Antibody substitutions against a Costars domain-containing protein

Target, a Costars domain-containing protein: MGWRPRGVKRHRSFTPLSLAPAPTTGTPASAMNVEKEVDQLVTEIRRIGAQQGDKFGVSFGTLFDDERCQDIFEAIMGTLRAAKRQKKIEYPGQLLLKGTHDTVFIELLV

Starting antibody Fv, with heavy (HC) and light (LC) chains each numbered sequentially: VH: QVQLVQSGAEVKKPGASVKVSCKASGYTSTDYLTNWMRQAPGQGLEWMGWILSHNGDTTYADKFQGRVTFTLDTSISTAYMELSRLRSDDTAVYYCARLEFGDHSGGEIKEIWGQGTLVTVSS VL: DVVMTQSPLSLPVTLGQPASISCRSSQSLQSSSGVNFLHWYLQKPGQSPQLLIYLNSKRFSGVPDRFSGSGSGTDFTLKISRVEAEDVGVYYCMQDYKSPPTFGQGTKLEIK

Computed backbone of the complex, before any changes:
Amino acid sequence: MGWRPRGVKRHRSFTPLSLAPAPTTGTPASAMNVEKEVDQLVTEIRRIGAQQGDKFGVSFGTLFDDERCQDIFEAIMGTLRAAKRQKKIEYPGQLLLKGTHDTVFIELLV
Amino acid sequence: QVQLVQSGAEVKKPGASVKVSCKASGYTSTDYLTNWMRQAPGQGLEWMGWILSHNGDTTYADKFQGRVTFTLDTSISTAYMELSRLRSDDTAVYYCARLEFGDHSGGEIKEIWGQGTLVTVSS
Amino acid sequence: DVVMTQSPLSLPVTLGQPASISCRSSQSLQSSSGVNFLHWYLQKPGQSPQLLIYLNSKRFSGVPDRFSGSGSGTDFTLKISRVEAEDVGVYYCMQDYKSPPTFGQGTKLEIK
């Protein structure tokens, strides 16, 4: 459901319908959706990333704020965790939070 | 203001299981992470793992893998930690701590801890 | 796992005097963008831990400015410019640069 992009036009009342806590019981074929989301994440990091020394990647803040990424990823942190578990990206920390970790570099490994 | 209230102290025998609840009261975000830590008597803090509210995704510390399960009941804003095959060295105060994905103004972390639950494992 | 080593483990301080607590990590906690994934907690007697300083230098909401963090990489320091009675408790450093997050062994601050 992409009716409520992250970070931009958000009203503080995220409850009703725009941002259900629902994951997802019976979540939409979740394994397949996760794999497609991880593949898309890699594509978007290649689009908006830059070389930084010997590494290629993007800052978390840049990824989070990108308009296309906001339209694509419903829960980008879940996608980032999945991509990290699959060793397609690397970043320090357990969870990256907008406003706190904006400068943290997300390295593309593939 | 959000508060985390944990279930009461428990006394268990070796080999048993314990399930600790952590209920959020007051207004809560739908996007948060619940950490679980423990603290043995007179000792420091040990991270056990976390669970994401969004999809129930979990990460368990290797030490607890296979013995611990985190679950959520979002309809009552409650997280659970179940630890099985208890041993005497599992005696500790168990804490939940919530990290909320809140308002981005100012970039401030919102971290709230429960009051702790003493679990005593003895013969 | 990243080992976090605090010193001193016991810190008696006279009210109104400064205090300093050291934390050393077994590997760098600094990201390529310069962010240090080192945090400080206070556990007051009979209470749960509370966050004081995150990312080395940022004060958590409501934390007085007499608390400050400094250092980088593997060496970090928490300073209290003037110790008050309410500052008594055990101070922990914590890293979440690498999984699993790990804590230092704690520094017990007492008024002498």

All structures and binding effects here are computed predictions, not experimental measurements.

Round 1. HC I109, in CDR-H3, grazes target L97 and T100. Is predicted binding gained or reduced with HC I109H?

Result: Reduced, so the starting sequence remains the working design. The variant cannot be placed reliably, but polar histidine may be a poorer neighbour for the target's leucine.

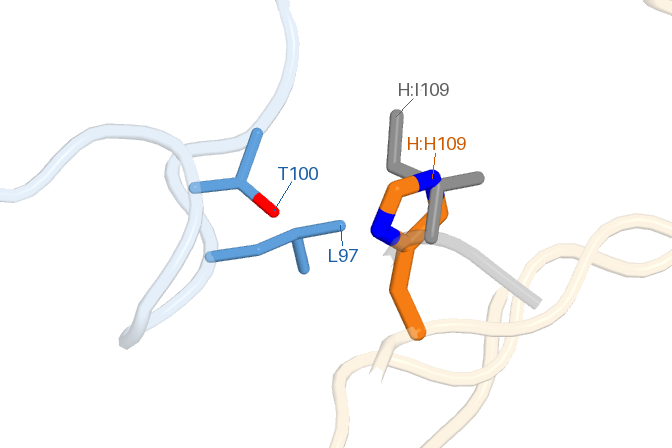
HC I109H overlaid on the earlier pose near target L97 and T100, with the old side chain gray, the new one orange and target residues blue. Throughout, dashed lines are the polar contacts of just the one model drawn; the description keeps to bonds found in a majority of the models.

Round 2. HC D57, in CDR-H2, forms salt bridges with target R81 and R85. Following HC D57E, how does binding compare with the working design?

Result: It is predicted to be worse, and the pose is uncertain. Since the charge is preserved, the salt bridges probably depend on aspartate's shorter reach.

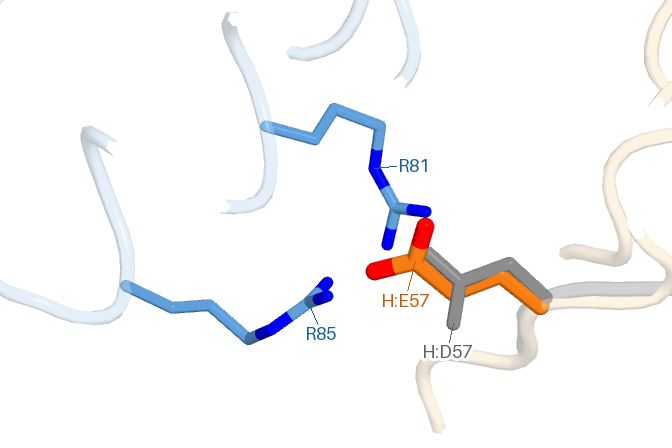
HC D57E overlaid on the earlier pose, with target R81 and R85.

Round 3. LC F37, in CDR-L1, rests against target P92, G93, H101 and V104. Is it true that LC F37M binds more poorly?

Result: Yes, in the prediction. No dependable structure emerges, but flexible methionine may fit this patch less well than a flat ring.

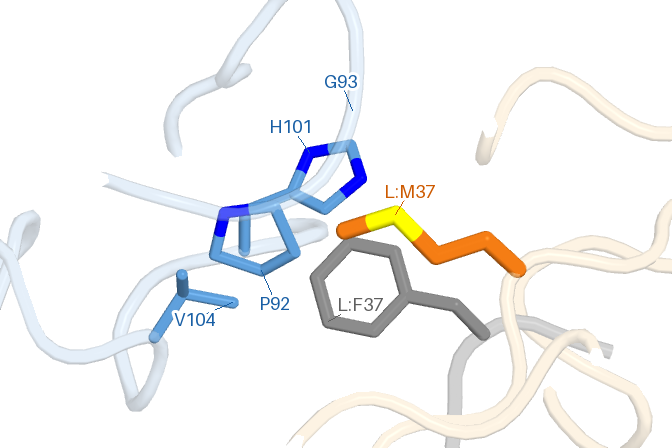
LC F37M with target P92, G93, H101 and V104.

Round 4. LC F37L puts a branched side chain in place of that same ring. Does this variant bind less well than the working design?

Result: Yes, it is expected to bind less well. Its placement is unresolved, though the outcome suggests that hydrophobicity alone is insufficient here.

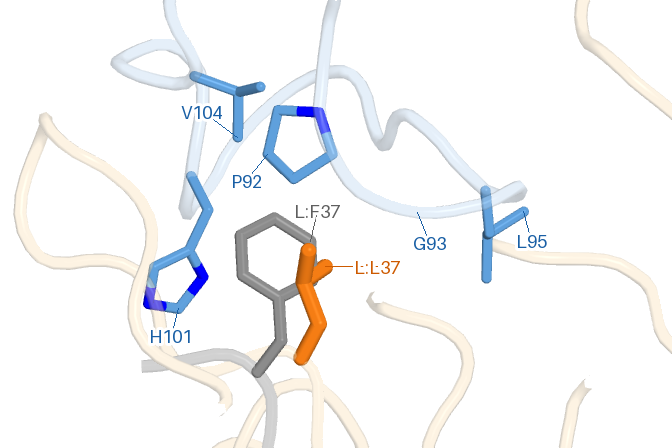
LC F37L with target P92, G93, L95, H101 and V104.

Round 5. The backbone of HC G107, in CDR-H3, hydrogen-bonds to target T100. LC S33, in CDR-L1, lies against target T103 and bonds to its backbone. Is binding gained or reduced with HC G107S plus LC S33Y?

Result: Predicted binding is reduced, with no trustworthy pose. Serine might restrict the HC loop, or tyrosine might crowd target T103, but their effects cannot be separated.

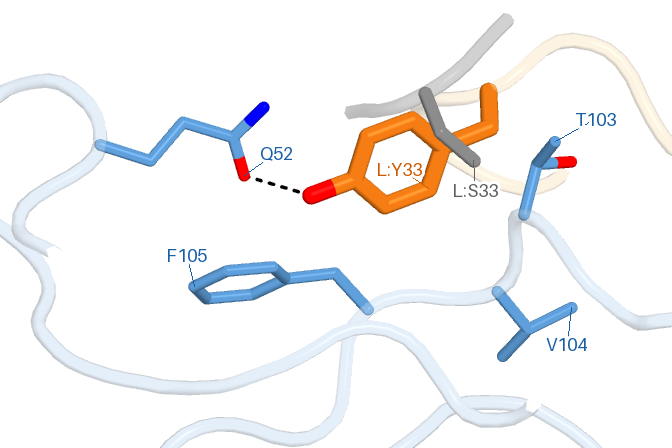
LC S33Y with target Q52, T103, V104 and F105.

Round 6. HC D103, in CDR-H3, has no consistent target contact. Following HC D103R, how does binding compare?

Result: It is predicted to be better, and this becomes the working design. The binder shifts, and arginine meets target F64 and Q70, hydrogen-bonding to the F64 backbone. Its longer reach seems to outweigh a lost backbone bond between LC D96 and target G93.

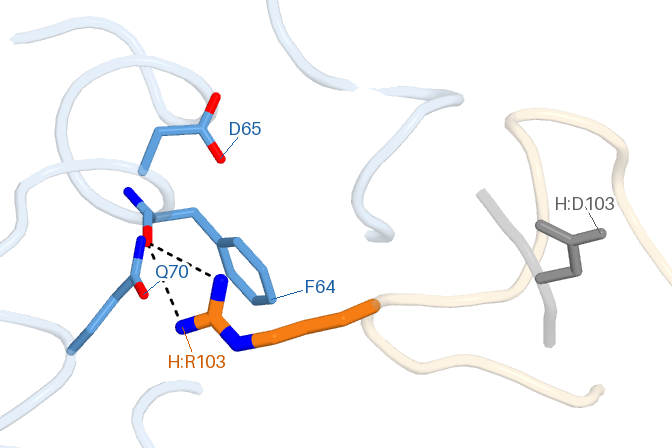
HC D103R with target F64, D65 and Q70, the old binder overlaid on the new pose.

Round 7. HC H104, in CDR-H3, lacks a regular target partner, while LC V35, in CDR-L1, sits against target V104. Does a variant with HC H104D and LC V35L bind less well?

Result: No, modelled binding improves, and both are kept. In an adjusted pose, the aspartate brushes target R10, the leucine skims target T100, H101, T103 and V104, and LC S33 gains a hydrogen bond to target T103. That bond or charge attraction may help, but neither substitution can be credited alone.

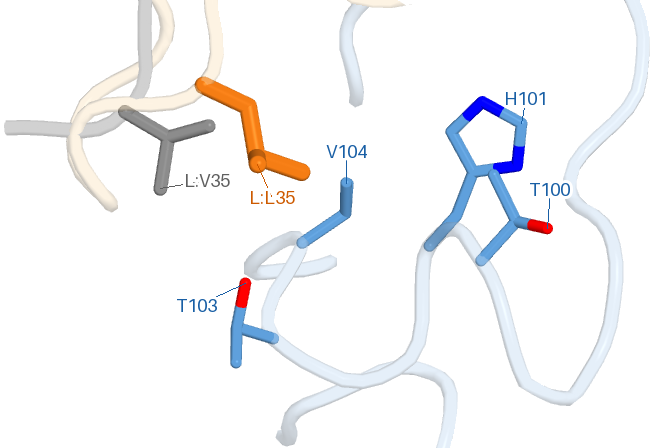
LC V35L with target T100, H101, T103 and V104.

Round 8. HC H54, in CDR-H2, now leans on target E74 and A75. Is binding gained or reduced with HC H54W?

Result: Reduced, by prediction, so histidine stays. The binder moves, leaving tryptophan in only glancing contact with target G78. The larger ring may not fit where histidine sits.

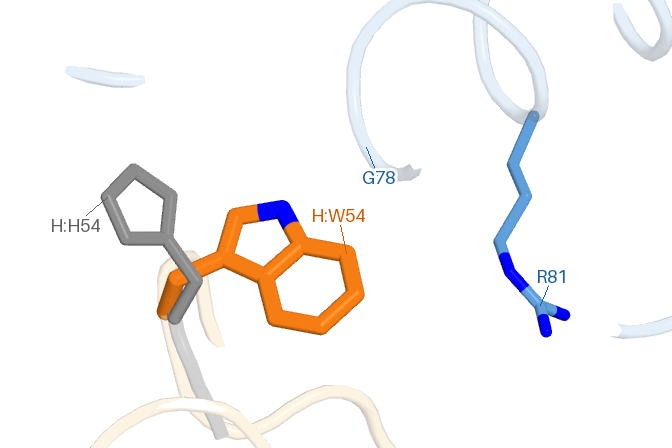
HC H54W with target G78 and R81, the old binder overlaid on the new pose.

Round 9. HC H54Q replaces the same histidine, beside target E74 and A75, with glutamine. How does binding compare with the working design?

Result: It is computed to be better, and the substitution is carried forward. With a change of pose, glutamine nestles against target A75 and M77 and hydrogen-bonds to the M77 backbone. A slim, flexible amide can plausibly reach backbone atoms that either ring misses.

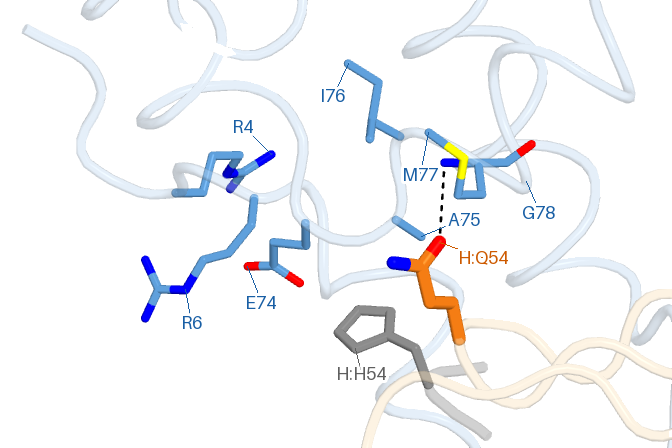
HC H54Q with target R4, R6 and E74 through G78.

Round 10. LC P100, in CDR-L3, makes no lasting target contact. Is it true that LC P100Q binds more poorly?

Result: No, predicted binding is comparable, and proline stays. Glutamine also finds no steady partner, which may explain the tolerance. A shift brings HC W50 against target L95 without evident benefit.

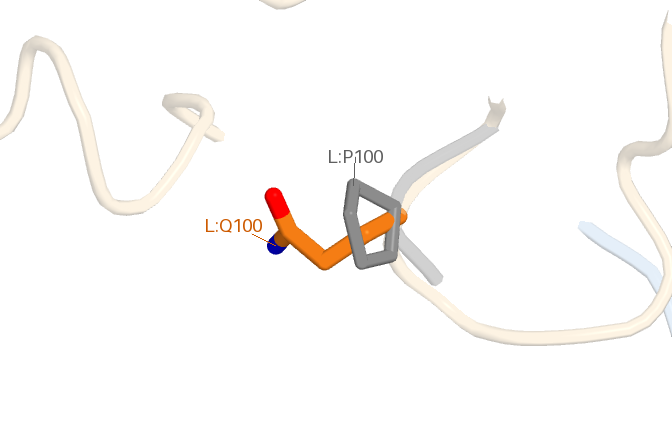
LC P100Q, the old binder overlaid on the new pose, with no target residue near enough to draw.

Round 11. LC F37 now contacts target P92, G93 and H101. Does the LC F37I variant bind less well?

Result: Yes, it is predicted to bind far less well. Without a credible pose, contacts cannot explain the size of the loss, though branching next to the backbone may suit this site especially poorly.

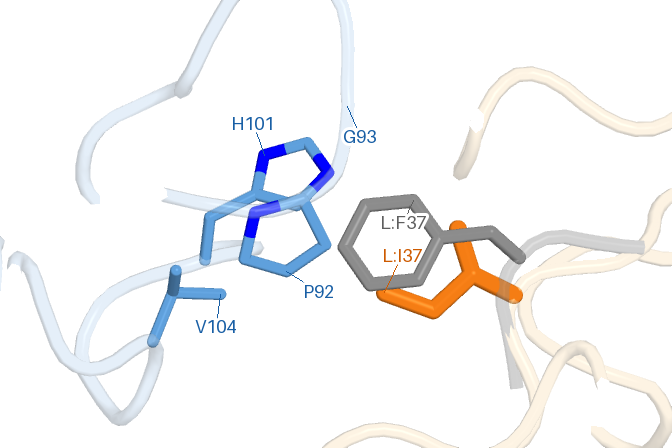
LC F37I overlaid on the earlier pose, with target P92, G93, H101 and V104.

Round 12. LC Y97, in CDR-L3, presses on target P92 and shares a backbone-to-backbone hydrogen bond with target G93. Is binding gained or reduced with LC Y97T?

Result: Modelled binding is reduced, and tyrosine stays. Threonine only brushes those residues. Aromatic rings pair well with proline, and this one may also hold its own backbone in bonding position.

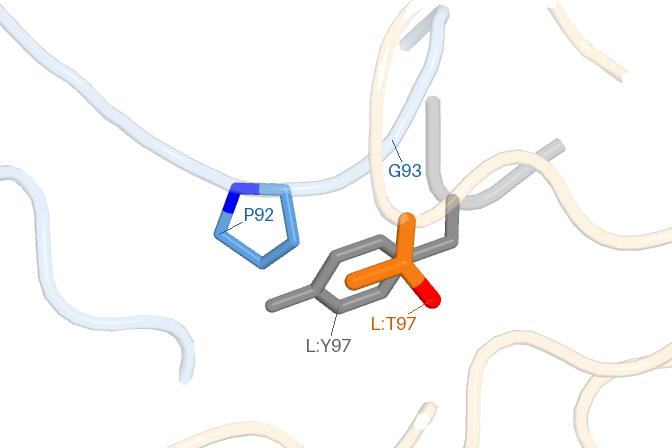
LC Y97T with target P92 and G93.

Round 13. HC T58, in CDR-H2, just reaches target R81, while LC F37 covers target P92, G93 and H101. Following HC T58W plus LC F37L, how does binding compare?

Result: It is predicted to be worse, and neither is kept. In a shifted pose, tryptophan meets target P23, T25 and G26, with a backbone bond to G26. HC T59, Y60 and Q65 also engage this stretch, but the leucine retains only target P92. Round 4 makes the leucine a plausible cause, while tryptophan's own effect is unknown.

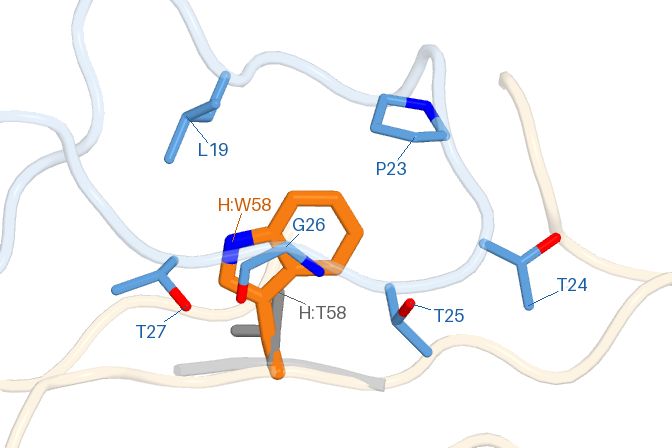
HC T58W with target L19 and P23 through T27, the old binder overlaid on the new pose.

Round 14. LC F37W enlarges the ring facing target P92, G93 and H101. Is it true that this variant binds more poorly?

Result: Yes, computed binding is weaker, so phenylalanine stays. Tryptophan keeps those contacts and adds target V104, but LC S33 loses its hydrogen bonds to target T103. The extra bulk probably disturbs the rest of CDR-L1.

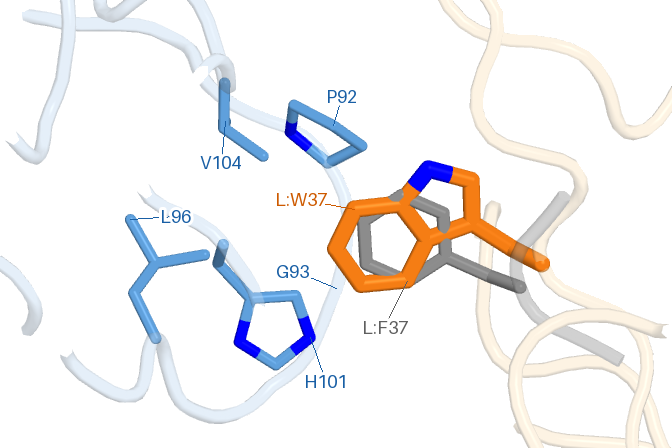
LC F37W with target P92, G93, L96, H101 and V104.

Round 15. LC S31, in CDR-L1, lightly touches target P92. Does the LC S31D variant bind less well?

Result: No, it is expected to bind better and becomes the working design. The pose adjusts, and aspartate settles against target P92. No salt bridge appears, so closer fit is the likelier explanation.

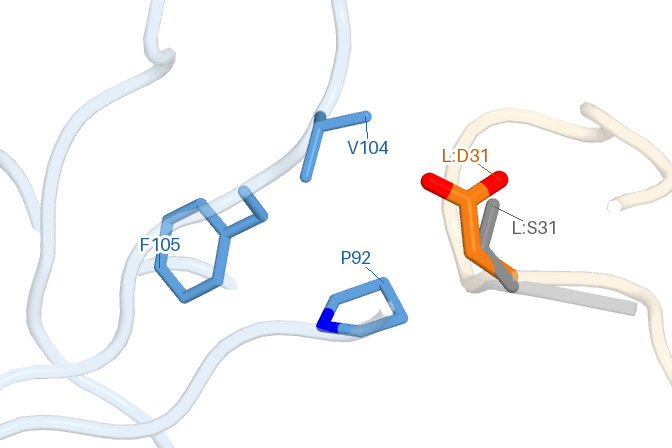
LC S31D with target P92, V104 and F105.

Round 16. HC G106, in CDR-H3, has no persistent target contact. Is binding gained or reduced with HC G106P?

Result: Neither; predicted binding is about unchanged, and glycine stays. The binder shifts and proline grazes target K98, apparently too lightly to matter.

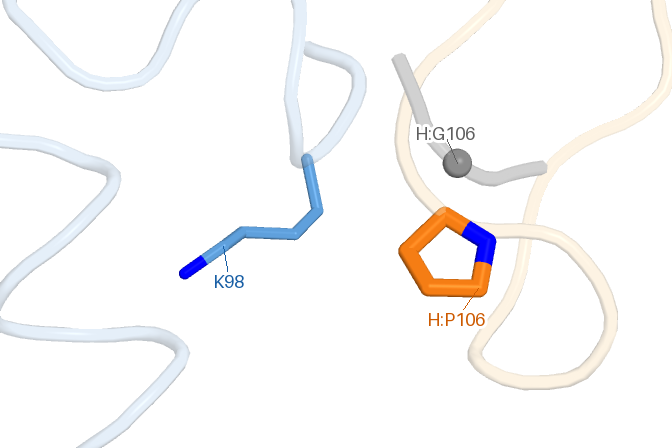
HC G106P with target K98.

The best design overall carries HC H54Q, D103R and H104D with LC S31D and V35L. Its interface is confidently modelled, and it is predicted to bind far better than the start.

Final design: VH: QVQLVQSGAEVKKPGASVKVSCKASGYTSTDYLTNWMRQAPGQGLEWMGWILSQNGDTTYADKFQGRVTFTLDTSISTAYMELSRLRSDDTAVYYCARLEFGRDSGGEIKEIWGQGTLVTVSS VL: DVVMTQSPLSLPVTLGQPASISCRSSQSLQDSSGLNFLHWYLQKPGQSPQLLIYLNSKRFSGVPDRFSGSGSGTDFTLKISRVEAEDVGVYYCMQDYKSPPTFGQGTKLEIK

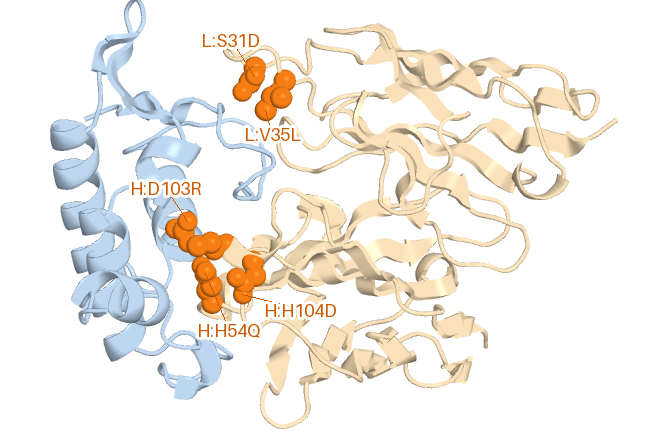
The final complex, with the target pale blue, the binder pale orange and substituted side chains as orange spheres.

The predictions favor a binder that grips the target's loop residues from P92 to V104. HC L33, L99, F101 and I109 supply hydrophobic cover for target L95 and L97. Target P92 and G93 suit phenylalanine at LC 37 and tyrosine at LC 97, with LC D31 alongside. The small residues HC G107 and LC S33 hydrogen-bond to target T100 and T103, respectively.

On the target's helices, the predictions favor aspartate at HC 57 for R81 and R85, supported by HC W50 and T59, and a long arginine at HC 103 for target F64 and Q70. HC 54 suits glutamine, whose backbone partner in the final model is target G78.

They disfavor lengthening HC D57, placing histidine at HC 109 or tryptophan at HC 54, trading LC Y97 for threonine, and replacing LC F37 with either an aliphatic chain or a larger ring. Additional contacts are no assurance of better predicted binding when established ones are lost.